Tuning a minibinder against a Promicromonospora ankyrin repeat protein

The target is an ankyrin repeat protein from Promicromonospora, or possibly one domain of it: MEPLHWHASMDRDAYAEPFLARIDAIADAARTGQWRDVIATLDSEPSDGTMFHPNVWRIGGDSGFTSLHQAAWHGASPEVVRELVRRGAWRTLRAADGRDAATIARERGHEELVSELQSPGPARDLQFSVLDGHLMGLIEARVRPALAIKLRYPQAAVVHEAGTIWYPVPGMYGGFLLKAIPEGVKAESWIRVVGGSGQRHVISRNGCQLVEEGFV

The starting design, our first lead, is a helical minibinder of 94 residues: GLDLEASFAYRKESLANYKLDTDEDIIKLLNALEKEIETYKKVKDKLTEEEKKVFLEDMKSFGENILKVMERDKKDKFIDRWKKLYAEVIELMQ

Here is the predicted structure of the unmutated complex.
Amino acid sequence: MEPLHWHASMDRDAYAEPFLARIDAIADAARTGQWRDVIATLDSEPSDGTMFHPNVWRIGGDSGFTSLHQAAWHGASPEVVRELVRRGAWRTLRAADGRDAATIARERGHEELVSELQSPGPARDLQFSVLDGHLMGLIEARVRPALAIKLRYPQAAVVHEAGTIWYPVPGMYGGFLLKAIPEGVKAESWIRVVGGSGQRHVISRNGCQLVEEGFV
Amino acid sequence: GLDLEASFAYRKESLANYKLDTDEDIIKLLNALEKEIETYKKVKDKLTEEEKKVFLEDMKSFGENILKVMERDKKDKFIDRWKKLYAEVIELMQ
Repeated sequence: MEPLHWHASMDRDAYAEPFLARIDAIADAARTGQWRDVIATLDSEPSDGTMFHPNVWRIGGDSGFTSLHQAAWHGASPEVVRELVRRGAWRTLRAADGRDAATIARERGHEELVSELQSPGPARDLQFSVLDGHLMGLIEARVRPALAIKLRYPQAAVVHEAGTIWYPVPGMYGGFLLKAIPEGVKAESWIRVVGGSGQRHVISRNGCQLVEEGFV
Repeated sequence: GLDLEASFAYRKESLANYKLDTDEDIIKLLNALEKEIETYKKVKDKLTEEEKKVFLEDMKSFGENILKVMERDKKDKFIDRWKKLYAEVIELMQ
């Protein structure tokens, strides 16, 4: 099973127009509460080089809202929320303003959605905010020598919710495979234009440790 | 080694999703394929048979995706170089 993709760049110029058109179509439908159109769009295209899932947002937009955030904002039916979650919508994903979908629903007065929008946490407090800092530091260290792009950084909570996420970075011709492990996150990363660039890091509350490198 | 899931997933989606429409973009992609071929030749004796298979299939898929980008963006001037590199991959698979 392929991991869901976290599209890393916030720059529209990184992406091909057909991809942007599809992203915009989903974002437009969700923004206006057209849930049938959202679902139809998610279900309609083949997977020839594109992963289909609800965790897309308007590239270059201000809010970072996915369809799940929009459902929380509008007070969509619990059935719509369940359908999005069944298709892999990330409940723990924070929008640009820091709010996850459950928080948005509560603040908008849609209490009936809050339980549907909460993800079970791990049994242990992993200190996700600390892990997020280490993830950001790792990504900066791997990306910035060669690239000056704006990034939406991944969240350890979302990695734990999804189990595994692919974080592709335009210009690396590669990216980061992020996997939940009991102590935090395992990150495997590649820069395809540099042979033997594979690195594996273990990220825990104590830091980011390189544990293997030099693989293809 | 290789992460089979990441290797197949990001190659299909990353290239198709990206704006790779300049000559420099195509040159970088072809350079990357050439580098992967060189790396494979250097490390193949240290790889298991499964790792070899995954590496070679990955290179083949990457070459095919480069061609799709070249066709999308009408980069026909690079076709002879692409054919040479792709033929090397196919030869290594035999």

The target's site spans strands, loops and helices, mixing aromatic residues such as W166, W190 and F215 with charged ones such as E188 and R192. All structures and binding effects here are computed and would need confirming by experiment.

1. What binding outcome is expected from S7I with V43F? Result: likely improved over the start. Neither original residue has a steady target contact. Now I7, in the binder's first helix, rests on target W190, while F43, in the second, meets target F215 and V216. Both plausibly help by burying hydrophobic surface. This candidate becomes the current lead.

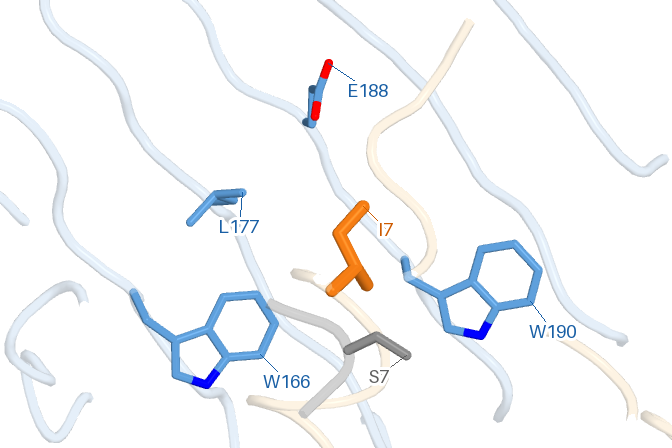
S7I near target W166, L177, E188 and W190, with the old side chain gray, the new one orange and target residues blue. Only one of the repeated predictions is pictured each time, with dashes for its possible hydrogen bonds; some don't hold up in repeat predictions, and the text doesn't count them.

2. True or false: G1N with E36K strengthens binding? Result: false; predicted binding gets far weaker, and the lead stays. In helix 2, E36 forms a salt bridge with target R192, whereas lysine brings a like charge and only grazes target V216. At the binder's tip, G1N also loses a backbone hydrogen bond to target R200.

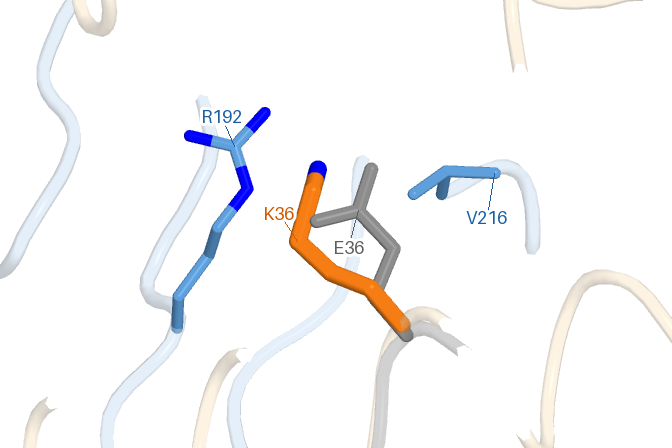
E36K with target R192 and V216, the old binder laid onto the new pose.

3. Does R11A with K12N weaken binding? Result: no, it is predicted to strengthen it greatly. In helix 1, R11 lies against target W190 but holds its positive charge near target R192. Alanine instead nestles against target W166, and N12 hydrogen-bonds to R192 where lysine had no steady partner. Relief of charge repulsion is a likely reason. Both mutations join the current lead.

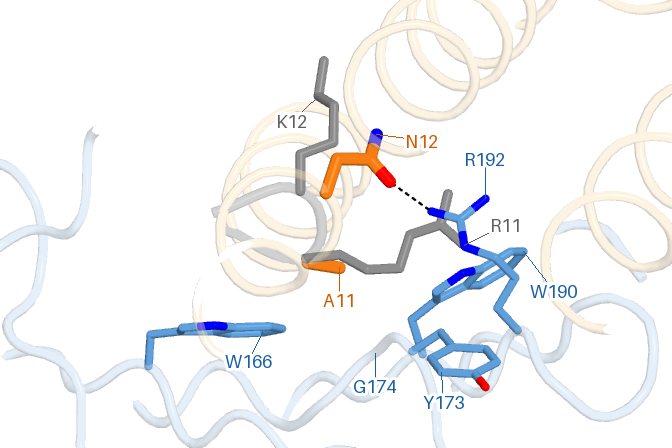
R11A and K12N with target W166, Y173, G174, W190 and R192.

4. Which way does A32S with E36K shift affinity? Result: downward; it likely drops sharply, so neither is kept. Binder position 32 only brushes target R192 either way, while E36K again breaks the salt bridge to it, making the charge reversal the stronger suspect.

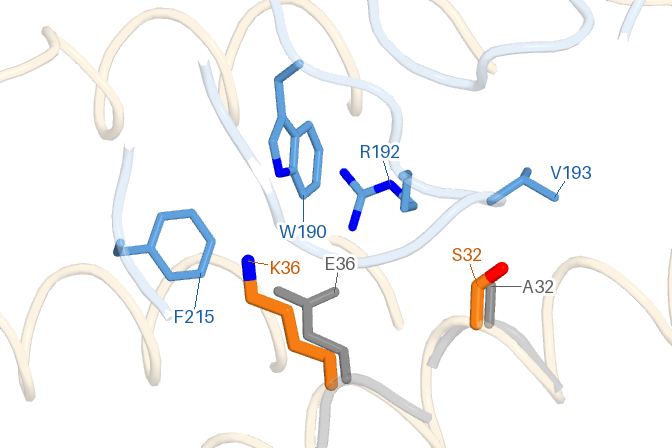
E36K and A32S with target W190, R192, V193 and F215.

5. Were the binder to carry F8L and N17V, how would it fare? Result: likely on par with the current lead, which stays. In helix 1, leucine takes over phenylalanine's contact with target W190. V17 still touches target F19, adds target Y15, and keeps the hydrogen bond to target A16, which involves only backbone atoms.

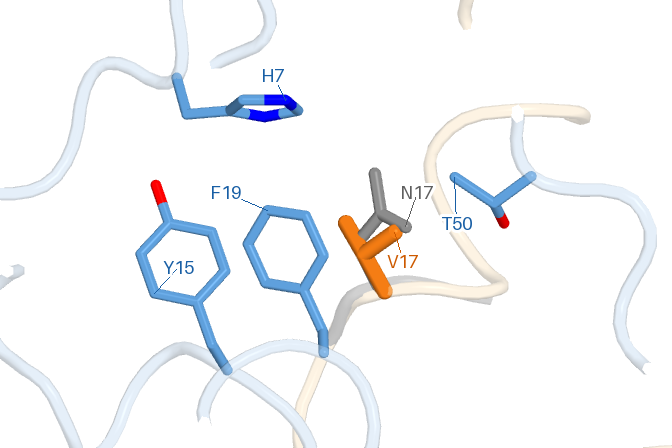
N17V with target H7, Y15, F19 and T50.

6. Does a candidate with N12D, S14L and N17L bind more tightly than the current lead? Result: no, less tightly by prediction, and it is set aside. Along helix 1, D12 forms a salt bridge with target R192, and L17 retains the backbone bond. L14 reaches target H5 and P168 but gives up serine's hydrogen bond to target W166, a loss that may outweigh the gains.

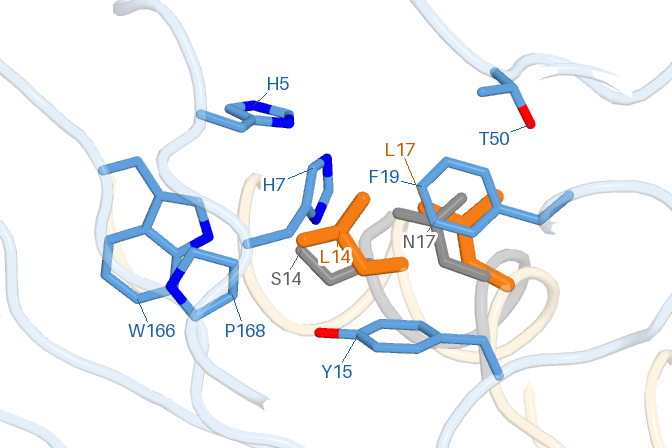
N17L and S14L with target H5, F19, T50, W166 and P168.

7. What should we expect from L2K with L15F? Result: binding likely comparable to the current lead, which stays. In the binder's opening loop, lysine loses leucine's contacts with target E188 and G198 through R200, and F15 in helix 1 only skims target Y173. A new salt bridge from binder D3 to target K186 may compensate.

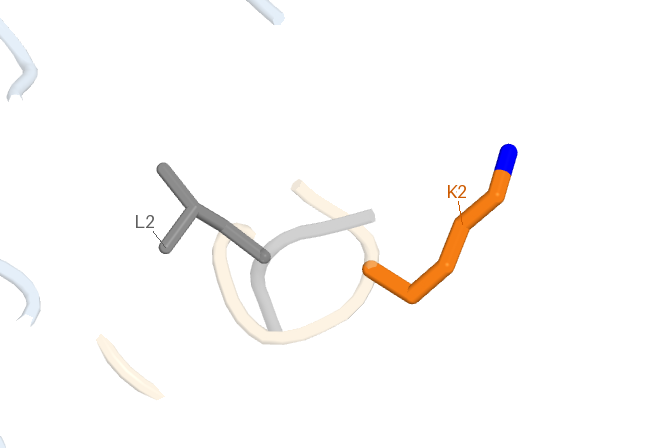
L2K, with the old binder laid onto the new pose.

8. True or false: S14I with K19Y strengthens binding? Result: false; it is predicted to be far weaker, and neither is kept. In the lead, S14 hydrogen-bonds to target W166, while loop residue K19 lies against target D13 and Y15. This candidate cannot be placed reliably on the target, so its contacts offer no explanation.

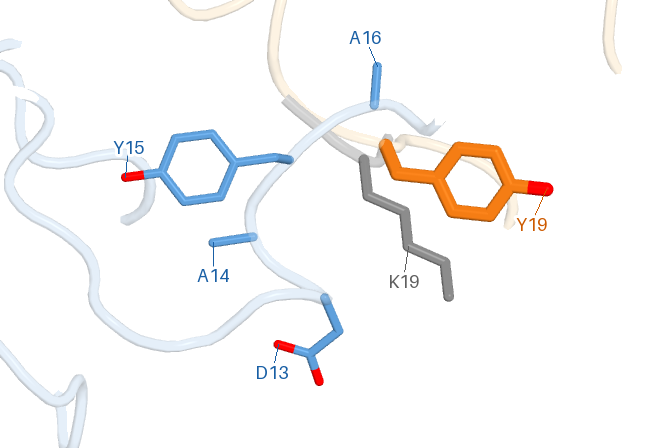
K19Y with target D13, A14, Y15 and A16.

9. Do Y10G, S14H and D58S together weaken binding? Result: yes, severely in the prediction, so the lead stands. They remove a ring resting on target P3, W166 and L177, the serine bonded to W166, and helix 3's salt bridge to target R192. With no trustworthy bound structure, the blame cannot be divided.

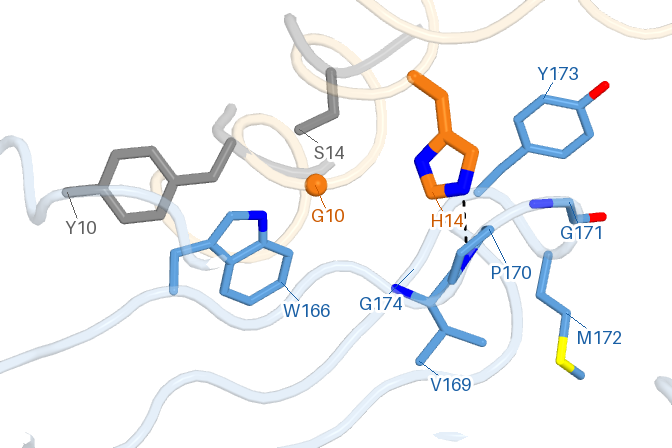
S14H and Y10G with target W166, P170 and Y173.

10. In which direction does Y10I with S14M move affinity? Result: downward; it likely falls steeply, and the lead is unchanged. I10 touches target W166 and W190, while M14 trades the W166 hydrogen bond for contact with target Y173. The binder shifts, and its L2 loses contacts, perhaps because methionine does not fit where serine sits.

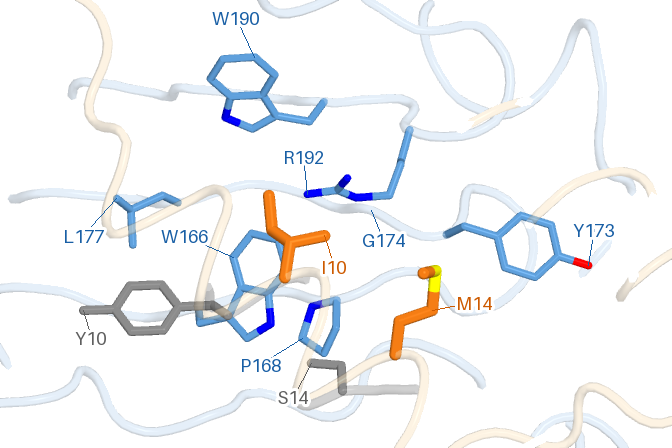
Y10I and S14M with target W166, Y173, L177 and W190.

11. How would the binder fare with K19Y and T39F? Result: likely far worse than the current lead, which stays. No dependable bound arrangement emerges. Tyrosine removes a positive charge beside target D13, and phenylalanine may crowd the spot where helix 2's T39 meets target F215, but both explanations are guesses.

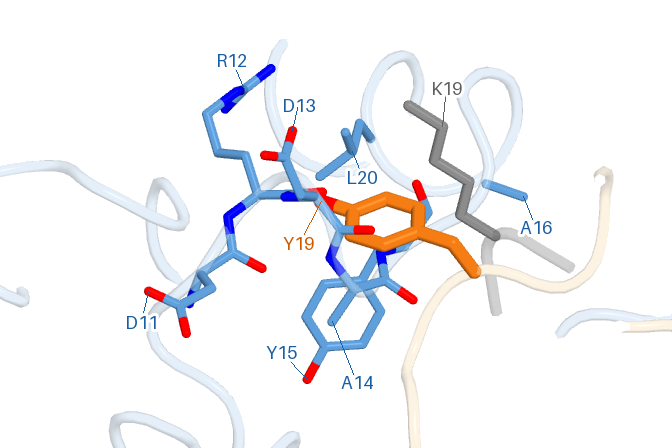
K19Y with target D13, A14 and Y15, the candidate laid onto the earlier design's pose.

12. Does the candidate with A11M and D58H bind more tightly? Result: no, it is expected to bind far less tightly and is dropped. M11 reaches target W190 as well as W166, but H58 loses the salt bridge to target R192, and the binder shifts. Added bulk, lost charge or both could be responsible.

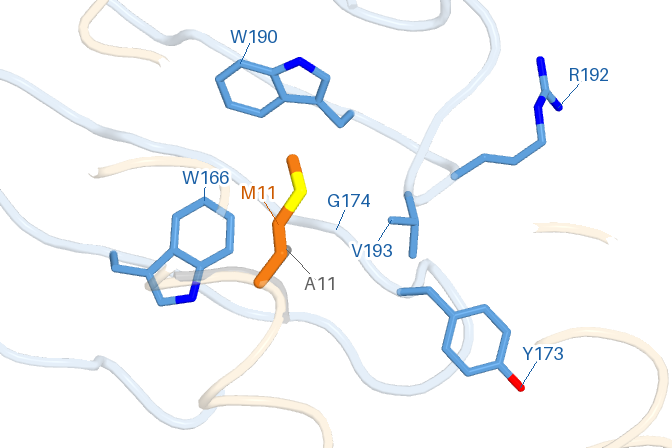
A11M with target W166, W190 and R192.

13. What is the expected outcome of L2M with A32S? Result: likely comparable to the current lead, which is retained. Methionine, also hydrophobic, preserves leucine's contacts with target E188, G198 and Q199, and S32 remains at the fringe. This further implicates E36K in candidate 4.

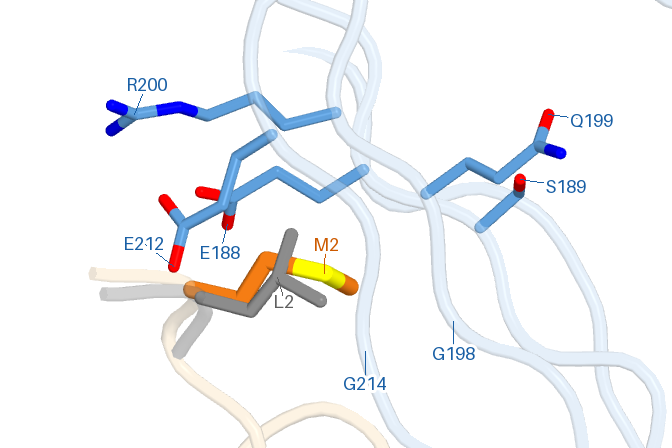
L2M with target E188, G198, Q199 and R200.

14. True or false: L2K, D3L and I7M together strengthen binding? Result: false; computed binding gets weaker, and none is kept. M7 still covers target W166 and W190, but K2 and L3 find no steady partners, and backbone hydrogen bonds to target E188 and R200 disappear. A loosened opening loop may be the cause.

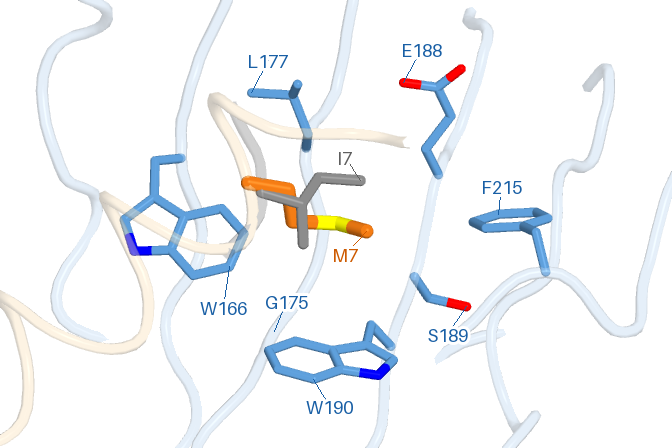
I7M with target W166, L177, E188, S189 and W190.

15. Do Y10G, A16L and T39A together weaken binding? Result: no, they are predicted to strengthen it. G10 gives up tyrosine's packing, but its backbone hydrogen-bonds to target W166, and binder D3 and L4 gain contacts with target L177 and W190, respectively. Binder L16 stays peripheral, and A39 still meets target F215. Helix 1 may settle closer without the ring, though no mutation is tested alone. This becomes the current lead.

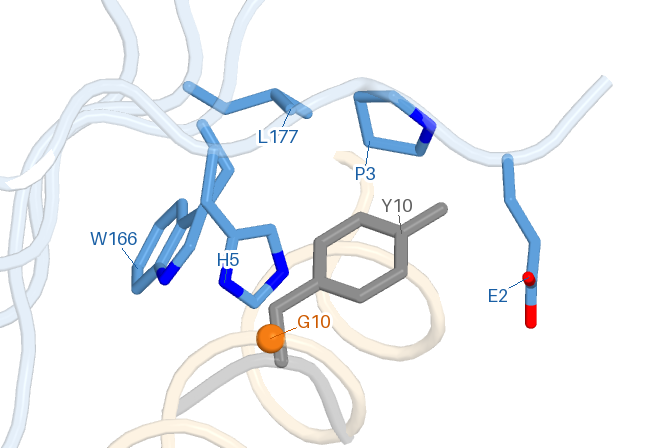
Y10G with target P3, H5, W166 and L177.

16. Which way does L2K with N17M shift affinity? Result: downward; it likely drops, and the lead holds. M17 gains contacts with target H7 and M51 but loses asparagine's hydrogen bond to target T50. K2 again lacks a steady partner, and the opening loop loses its backbone bonds to target E188 and R200. Either mutation could contribute.

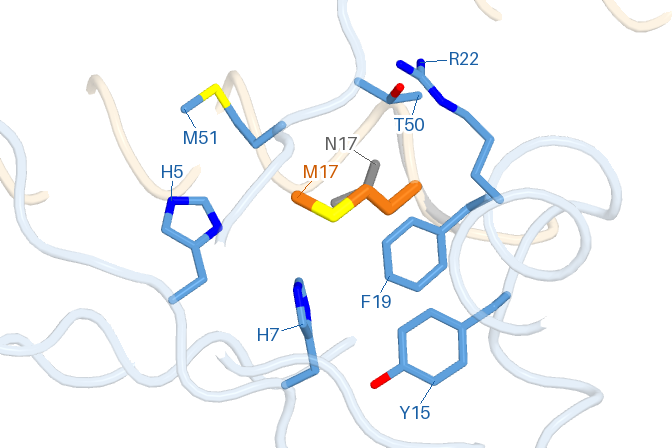
N17M with target H7, F19, T50 and M51.

The best design overall is candidate 15, carrying S7I, Y10G, R11A, K12N, A16L, T39A and V43F: GLDLEAIFAGANESLLNYKLDTDEDIIKLLNALEKEIEAYKKFKDKLTEEEKKVFLEDMKSFGENILKVMERDKKDKFIDRWKKLYAEVIELMQ

It is predicted to bind far better than the start, with a confidently modelled interface.

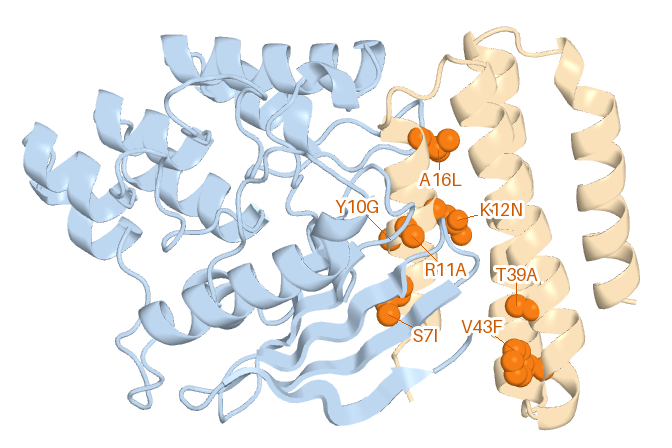
The final complex, with the target pale blue, the binder pale orange and side chains that differ from the start as orange spheres.

So what does this target want? Because mutations come in groups, individual roles are inferred. Around target R192, the predictions favor acidic residues at binder positions 36 and 58, a neutral hydrogen-bonding residue at 12 and a small alanine at 11. They also favor hydrophobic side chains at 7 and 8 against target W190 and at 43 against target F215. Beside target W166, they prefer a small, polar serine at binder position 14 and accommodate glycine at 10.

The best design keeps N17 and K19 against target A14 through A16, although valine appears tolerated at 17, and keeps its opening loop anchored near target E188. The predictions argue against positive charge near target R192, losing either salt bridge to it, bulk at binder position 14, tyrosine at 19, and stripping the contacts from positions 2 and 3 together.